# Design review: a nanobody against a GyrI-like domain-containing protein

The target was a GyrI-like domain-containing protein from Desulfovibrionaceae.

Target sequence: MNVDIKMTGTHSIAYVRHTGPYMDCKTAWDELCAWAMPKGLLTPETLFFGIGHDDPEQTPEQDLRYDACITLRETPETEGNVQLGTIPAGQCAVALHVGPYETLGDSWREILKTWLPHSGHQYDCARASFEQYMNDPETTPPQELRTMLFVPIK

Starting nanobody, numbered sequentially along the chain: ELQLVESGGGLVQAGGSLTVSCAASGRPLSKFFNGWSRQAPGKERELVAGIFSSGFTSYADSVKGRFTISRDNAKNTLYLQMNSLKPEDTAMYYCAASKGWREVFGNYDKFDYWGQGTQVTVSG

Co-folded model of the target and the binder:
């Protein structure tokens, strides 16, 4: 695994929270984007983040929390389950995962449980880890999916 | 390959209602993001309604509360019910489909598949 240390900027976000198995998050994405699309909030500059708040190895599947997130340039009115939030700026350990989303857990385990303990850095508990989806899962073969992993560090 | 054929356009009085339909063949509409776009003379094309594979719907502010998009997966047909029609709704209405919604965000001419259009004219 190739890990880079980067400073990330602050992102204003809109998100929809999914509770339950992480594989069932598509409904949250569809709700978020159904809200965003007619408001002109989806542009070529829009970034797409996922925030998994719970370790699936330690949290019952029904209690797993995932945020489907898009970045915002302005503060819109919200509706339904759409909420506003922020991903704070800061130093992150960053790695690229190439492959099916089902294999993301292997890369997360490697960076958090193998790389980070030997890196000389500590996890920054004030910020959540997050992932960025670099290409569209609906038009990209699973083996070609690119996901950036972001671990807040100090 | 996916083919889209619209029908149901016509002349209607202001305040009236009209339903346009889009029959799809070759592939299931439910595997795509589906939309109704419209283009009035001298105007840019506008996405007025969309429906995701999950069934969530999205509407332009100009039609929200008046138009309803729906999909009948058994008939492989997309509908647009238009109520409380205004002269400003006069346009060519196009059925459209895309493999993914991300490719159409901010750029509504990026749909992968288009129908030929059906004219809706609102008088009065």
């Amino acid at each position: 695994m190739n890990v880079d240390i980067k400073m990330t900027g602050t992102h204003s976000i809109a998100y929809v929270r999914h509770t339950g198995p992480y594989m069932d998050c598509k409904t949250a994405w569809d709700e978020l984007c159904a809200w965003a699309m007619p408001k002109g909030l989806l542009t070529p500059e829009t970034l797409f983040f996922g925030i998994g708040h719970d370790d699936p190895e330690q949290t019952p599947e029904q209690d797993l929390r995932y945020d489907a997130c898009i970045t915002l340039r302005e503060t819109p009115e919200t509706e339904g389950n759409v909420q506003l939030g922020t991903i704070p700026a800061g130093q992150c350990a960053v790695a690229l995962h190439v492959g099916p989303y089902e294999t993301l857990g292997d890369s997360w385990r490697e960076i958090l449980k193998t790389w980070l303990p030997h890196s000389g850095h500590q996890y920054d508990c004030a910020r959540a880890s997050f992932e960025q989806y670099m290409n569209d899962p609906e038009t990209t073969p699973p083996q070609e999916l690119r996901t950036m992993l972001f671990v807040p560090i100090k | 390959e996916l083919q889209l054929v619209e029908s149901g356009g016509g002349l209607v009085q202001a305040g009236g209602s009209l339903t346009v339909s889009c029959a799809a063949s070759g592939r299931p509409l439910s595997k795509f993001f589906n939309g109704w776009s419209r283009q009035a003379p001298g105007k840019e094309r506008e996405l007025v309604a969309g429906i995701f594979s999950s069934g969530f719907t999205s509407y332009a502010d100009s039609v929200k509360g008046r138009f309803t998009i729906s999909r009948d997966n058994a008939k492989n047909t997309l509908y647009l019910q238009m109520n409380s029609l205004k002269p400003e709704d006069t346009a060519m209405y196009y059925c459209a489909a895309s493999k993914g919604w991300r490719e159409v965000f901010g750029n509504y001419d990026k749909f992968d598949y288009w129908g030929q259009g059906t004219q809706v004219t609102v008088s009065g």

All structures and outcomes here were computed by a prediction model, and real binding may differ.

## Step 1: Phe105Leu/Gly106Ile

Grafting Phe105Leu/Gly106Ile onto the starting design improved its predicted grip, and the variant became the incumbent. In CDR3, Phe105 had rested against target Leu42, Thr43 and Phe48; the smaller leucine lay against Cys33, Met37 and Leu42. Gly106 had only grazed target Leu42, whereas isoleucine covered the loop from Leu42 to Pro44. Broader nonpolar coverage probably outweighed a lost hydrogen bond between binder Glu103 and target Thr139, though neither change was tested alone.

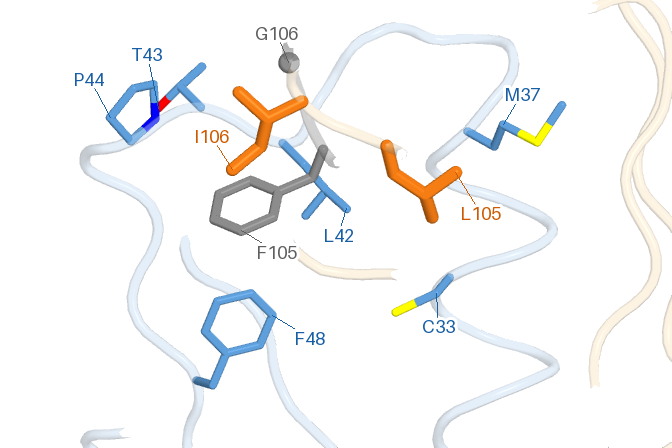
Phe105Leu/Gly106Ile near target Cys33, Met37, Leu42 and Pro44, with old side chains gray, new ones orange and target residues blue. Each close-up shows one of several predicted models, with close polar atoms joined by dashes; only those that persist from model to model count as bonds in the text.

## Step 2: Ser58Met/Leu105Gln

Swapped into the incumbent, Ser58Met/Leu105Gln impaired predicted binding. In CDR2, Met58 reached target Pro38 but gave up serine's hydrogen bond to the backbone of target Ala34. Gln105 lost touch with target Cys33 and put a polar amide beside Met37 and Leu42. Either the missing bond or the poorer hydrophobic match could have been responsible.

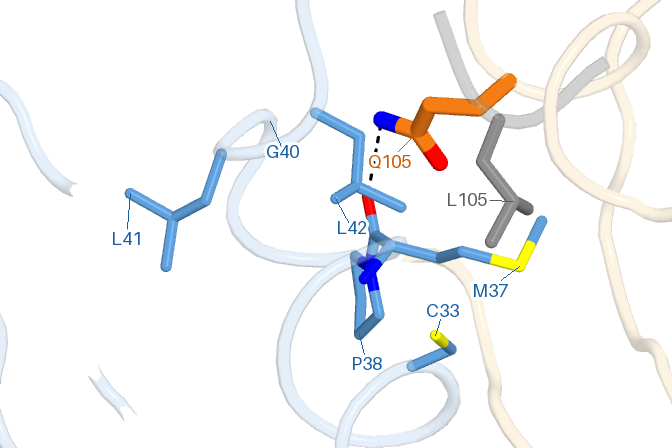
Leu105Gln beside target Cys33, Met37 and Leu42.

## Step 3: Ser53Gly/Ile106Leu

The Ser53Gly/Ile106Leu mutant was expected to bind less avidly than the incumbent. Glycine removed the CDR2 hydroxyl that had bonded to target Lys26. Leu106 still met target Leu42 and Thr43 but missed Pro44, suggesting that isoleucine's branching fitted this loop better, although the two losses could not be separated.

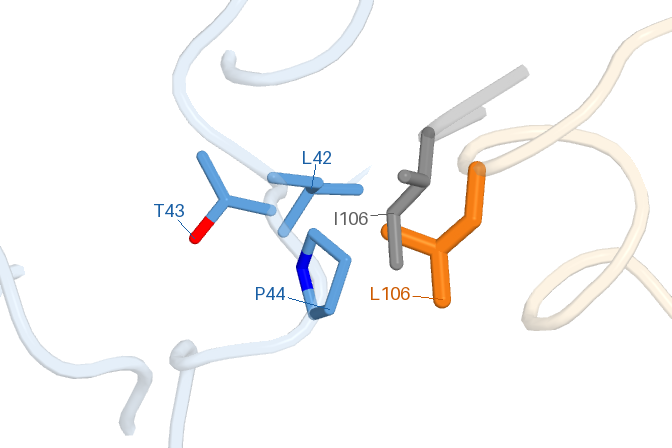
Ile106Leu beside target Leu42, Thr43 and Pro44.

## Step 4: Phe52Arg/Leu105Val

The Phe52Arg/Leu105Val variant lost much of its predicted affinity. Phe52 in CDR2 had lain along the target helix at Asp30, Cys33 and Ala34. The variant could not be placed reliably, so its contacts were unknown. Exchanging that ring for a charged chain while shortening residue 105 may have undermined packing on the helix.

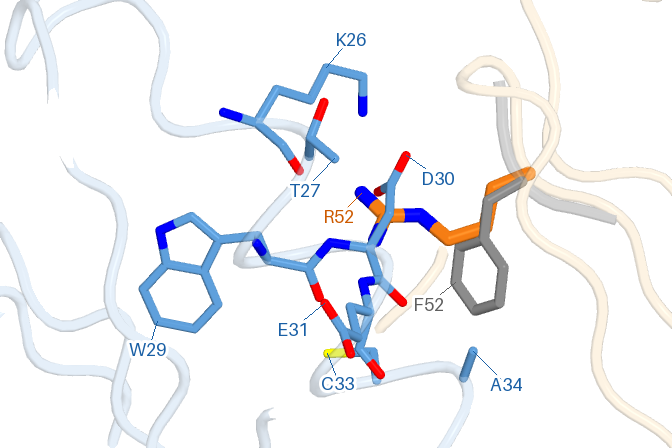
Phe52Arg, laid onto the incumbent's pose, near target Asp30, Cys33 and Ala34.

## Step 5: Phe52Trp/Arg102Met

Introducing Phe52Trp/Arg102Met greatly loosened the incumbent's modelled grip. Trp52 kept the helix contacts and added target Met37. In CDR3, Met102 stayed against target Phe48 and Asp136, but arginine's hydrogen bonds to the backbone of target Tyr133 and Asn135 gave way to a backbone bond to Asp136. Binder Trp101 also parted from target Phe48. The larger ring or the loss of charge near Asp136 may have been costly.

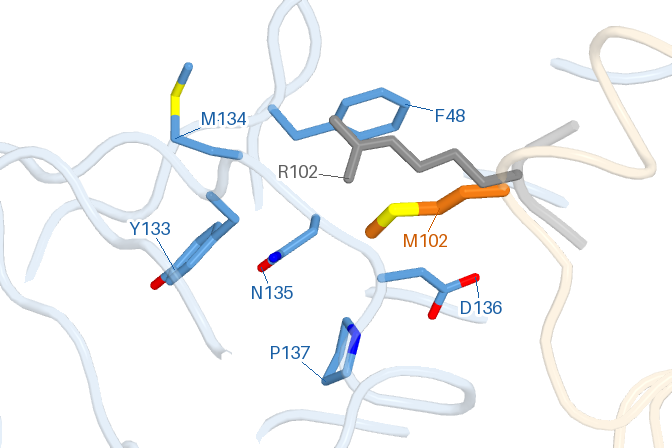
Arg102Met among target Phe48, Tyr133, Asn135 and Asp136.

## Step 6: Trp101Arg/Tyr108Pro

The Trp101Arg/Tyr108Pro changes in CDR3 boosted predicted binding greatly and were carried forward. Trp101 had leaned on target Cys33 and Phe48. Arginine kept the Cys33 contact, formed salt bridges with target Asp30 and Glu138, and added a backbone hydrogen bond to Glu138, although it came close to the like charge of target Lys26.

Tyr108 had bonded to the backbone of target Met37, while proline made no consistent contact. Pairing with the acidic residues seemed the likelier source of the gain, but proline could also have helped by stiffening the loop.

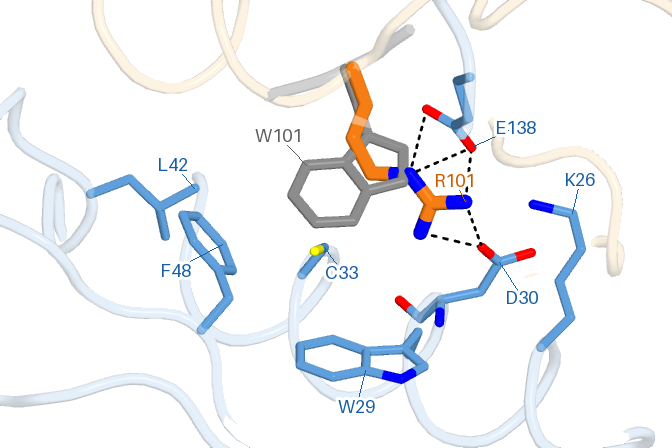
Trp101Arg among target Lys26, Asp30, Cys33 and Glu138.

## Step 7: Phe52Ile/Leu105Asp

The Phe52Ile/Leu105Asp mutant was predicted to bind far less avidly than the incumbent. No trustworthy arrangement of the complex emerged. Leu105 had occupied the nonpolar patch of target Cys33, Met37 and Leu42, where burying a carboxylate would probably be costly, and Ile52 lacked the flat ring that had covered the target helix.

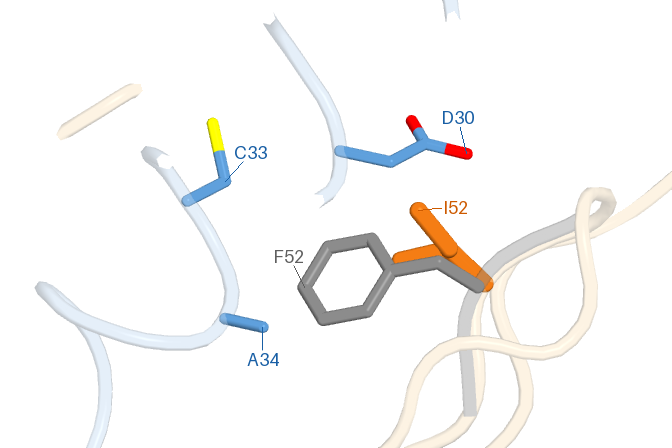
Phe52Ile, superimposed on the incumbent's pose, beside target Asp30, Cys33 and Ala34.

## Step 8: Ser53Thr/Arg101Lys

The Ser53Thr/Arg101Lys variant gained computed affinity and became the incumbent. By this stage Ser53 only brushed target Lys26 and Asp30; threonine restored the hydrogen bond to Lys26. Lys101 preserved the salt bridges to target Asp30 and Glu138, settled against Asp30, and avoided arginine's close approach to Lys26. The recovered bond, reduced repulsion or both could explain the gain.

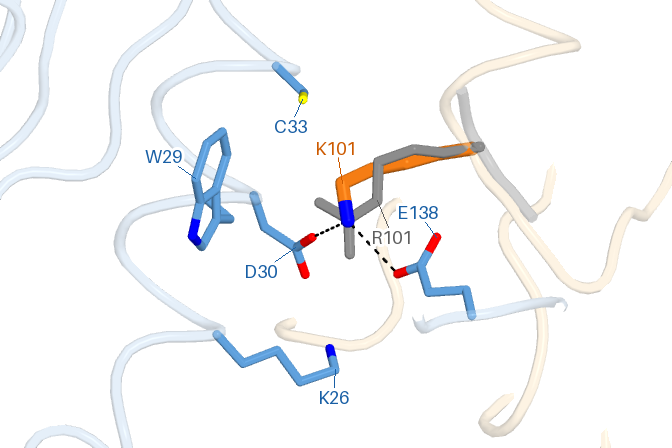
Arg101Lys near target Lys26, Asp30 and Glu138.

## Step 9: Lys101Trp/Arg102Phe

Grafting Lys101Trp/Arg102Phe onto the incumbent sharply loosened its predicted grip. Trp101 returned to target Cys33 and Phe48, without the salt bridges. Phe102 kept contact with target Phe48 and Asp136 and gained a backbone hydrogen bond to the latter. Aromatic packing apparently could not replace positive charge facing this acidic region.

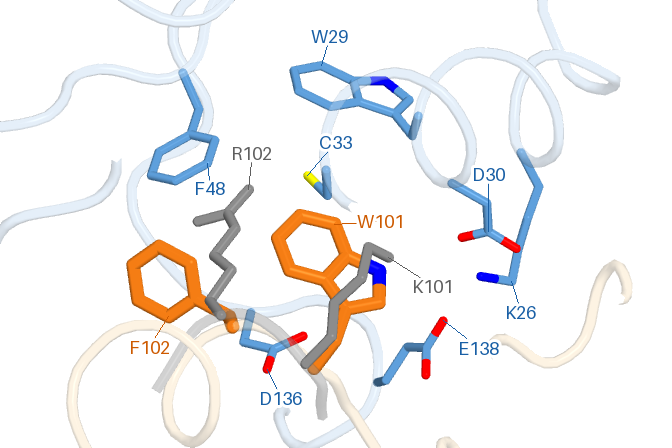
Lys101Trp/Arg102Phe among target Asp30, Phe48, Asp136 and Glu138.

## Step 10: Phe56Tyr/Lys99Ser

Swapping in Phe56Tyr/Lys99Ser left predicted binding about the same, and the incumbent stayed. Tyr56 in CDR2 covered target Thr27, Asp30 and Glu31 as phenylalanine had, adding a hydrogen bond to Glu31. Residue 99 in CDR3 only skimmed target Glu138 and Thr139 in either form. The new bond may have offered little over bonding to water.

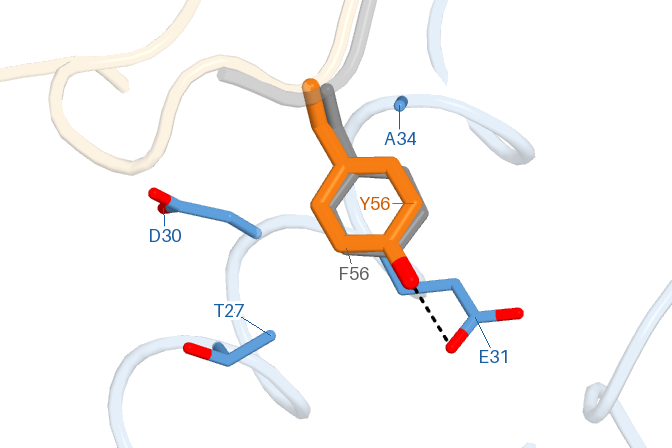
Phe56Tyr beside target Thr27, Asp30 and Glu31.

## Step 11: Ser54Gly/Lys101Thr

The Ser54Gly/Lys101Thr mutant was expected to bind less avidly than the incumbent. Ser54 in CDR2 had held target Asp30 through both backbone and hydroxyl; glycine kept only the backbone bond. Thr101 hydrogen-bonded to target Glu138 but lost the salt bridges and the packing against Asp30 and Cys33. Both changes thus withdrew contacts from Asp30, a plausible cause of the decline.

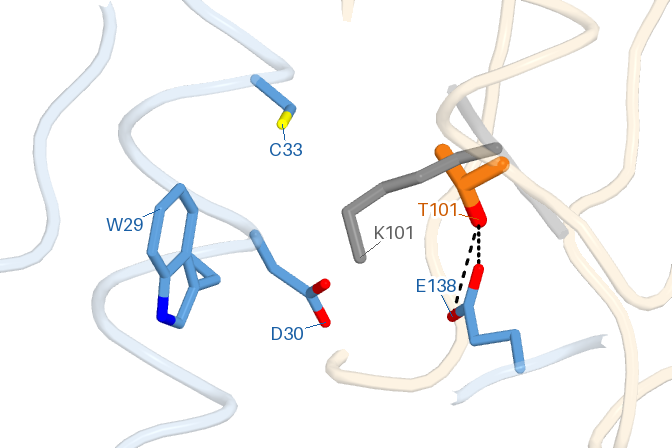
Lys101Thr near target Asp30, Cys33 and Glu138.

## Step 12: Ser58Gly/Arg102Trp

The Ser58Gly/Arg102Trp variant suffered a large loss of predicted affinity. Gly58 lost the bond to target Ala34 and scarcely reached the helix. Trp102 spread beyond target Phe48 and Asp136 to Trp29, Tyr133 and Pro137. That wider footprint apparently failed to compensate for the missing hydroxyl, the missing charge or both.

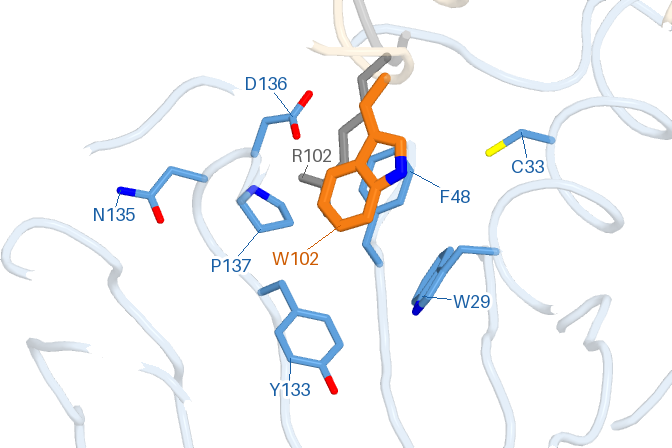
Arg102Trp among target Trp29, Phe48, Tyr133, Asp136 and Pro137.

## Step 13: Ser54Glu/Leu105Val

Adding Ser54Glu/Leu105Val to the incumbent severely loosened its modelled grip. The model found no dependable placement for the variant. Glutamate would have brought negative charge to where Ser54 bonded target Asp30, and valine may have been too short to span target Cys33, Met37 and Leu42. Val105 had also featured in step 4, but was never tested alone.

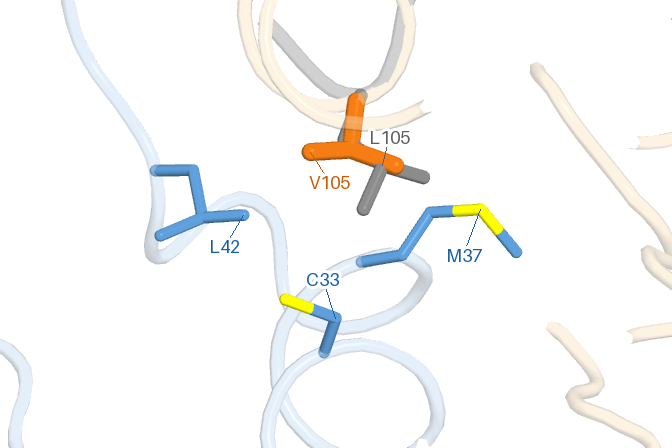
Leu105Val beside target Cys33, Met37 and Leu42.

## Step 14: Ser58Pro/Arg102Gln

Placed in the incumbent, Ser58Pro/Arg102Gln strongly impaired predicted binding. Pro58 still touched target Ala34 and Met37 but could not donate serine's hydrogen bond. Gln102 retained arginine's contacts with target Phe48 and Asp136, while binder Lys101 slipped off target Cys33. These modest differences did not fully explain so large a drop; lost charge or backbone strain may have contributed.

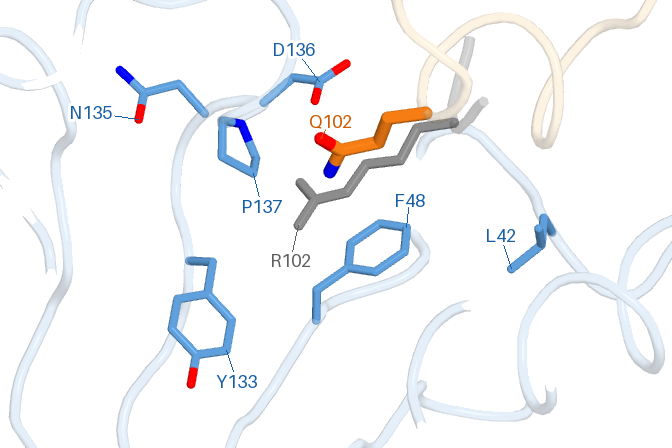
Arg102Gln near target Phe48, Tyr133 and Asp136.

## Step 15: Ser54Phe/Arg102Phe

The Ser54Phe/Arg102Phe mutant was predicted to bind far less avidly than the incumbent. Phe54 reached target Lys26 and Thr27 but lacked the hydroxyl bond to Asp30, and binder Thr53 lost its bond to target Lys26. Phe102 added contacts with target Trp29, Cys33 and Glu138. Extra packing again seemed a poor exchange for hydrogen bonds and charge.

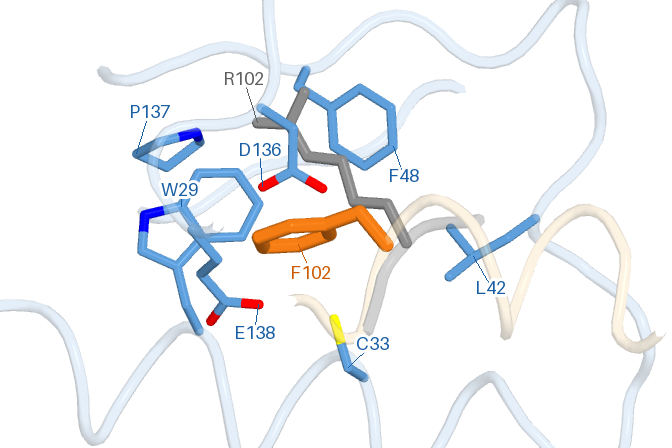
Arg102Phe among target Trp29, Cys33, Phe48, Asp136 and Glu138.

## The resulting design

The best design came from step 8 and carried Ser53Thr/Trp101Lys/Phe105Leu/Gly106Ile/Tyr108Pro. It was predicted to bind far better than the start, with a confidently modelled interface.

Final sequence: ELQLVESGGGLVQAGGSLTVSCAASGRPLSKFFNGWSRQAPGKERELVAGIFTSGFTSYADSVKGRFTISRDNAKNTLYLQMNSLKPEDTAMYYCAASKGKREVLINPDKFDYWGQGTQVTVSG

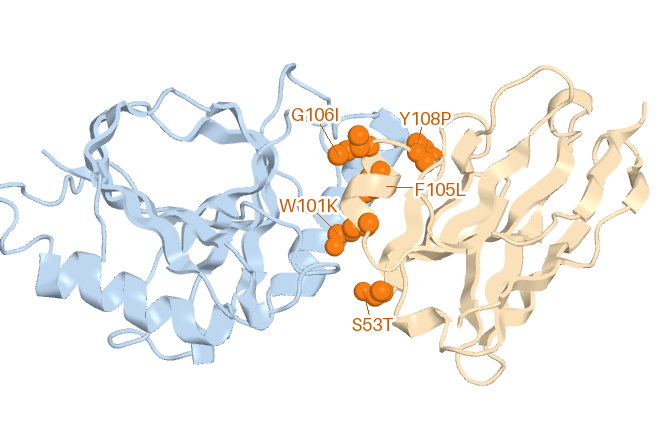
The whole final complex, with the target pale blue, the binder pale orange and side chains that differ from the start as orange spheres.

## What this target wants from a binder

Because changes came in pairs, preferences at single positions remained inferences. In CDR3, the predictions favored a positive side chain at 101, preferably lysine, bridging target Asp30 and Glu138, and arginine at 102 beside target Phe48 and Asp136. Every variant that replaced Arg102 fared far worse. Leucine at 105 and isoleucine at 106 suited the largely nonpolar surface formed by target Cys33, Met37 and Leu42 to Pro44.

Along the target helix, the predictions favored phenylalanine at binder position 52, phenylalanine or tyrosine at 56, and small hydroxyl-bearing residues at 53, 54 and 58, bonding respectively to target Lys26, Asp30 and the Ala34 backbone. Framework Leu47 touched target Met37 and framework Lys64 paired with target Glu79, but neither was varied.

The predictions argued against polar or shorter side chains at binder position 105, neutral ones at 101 or 102, and trading the CDR2 hydroxyls for glycine, proline, bulk or negative charge.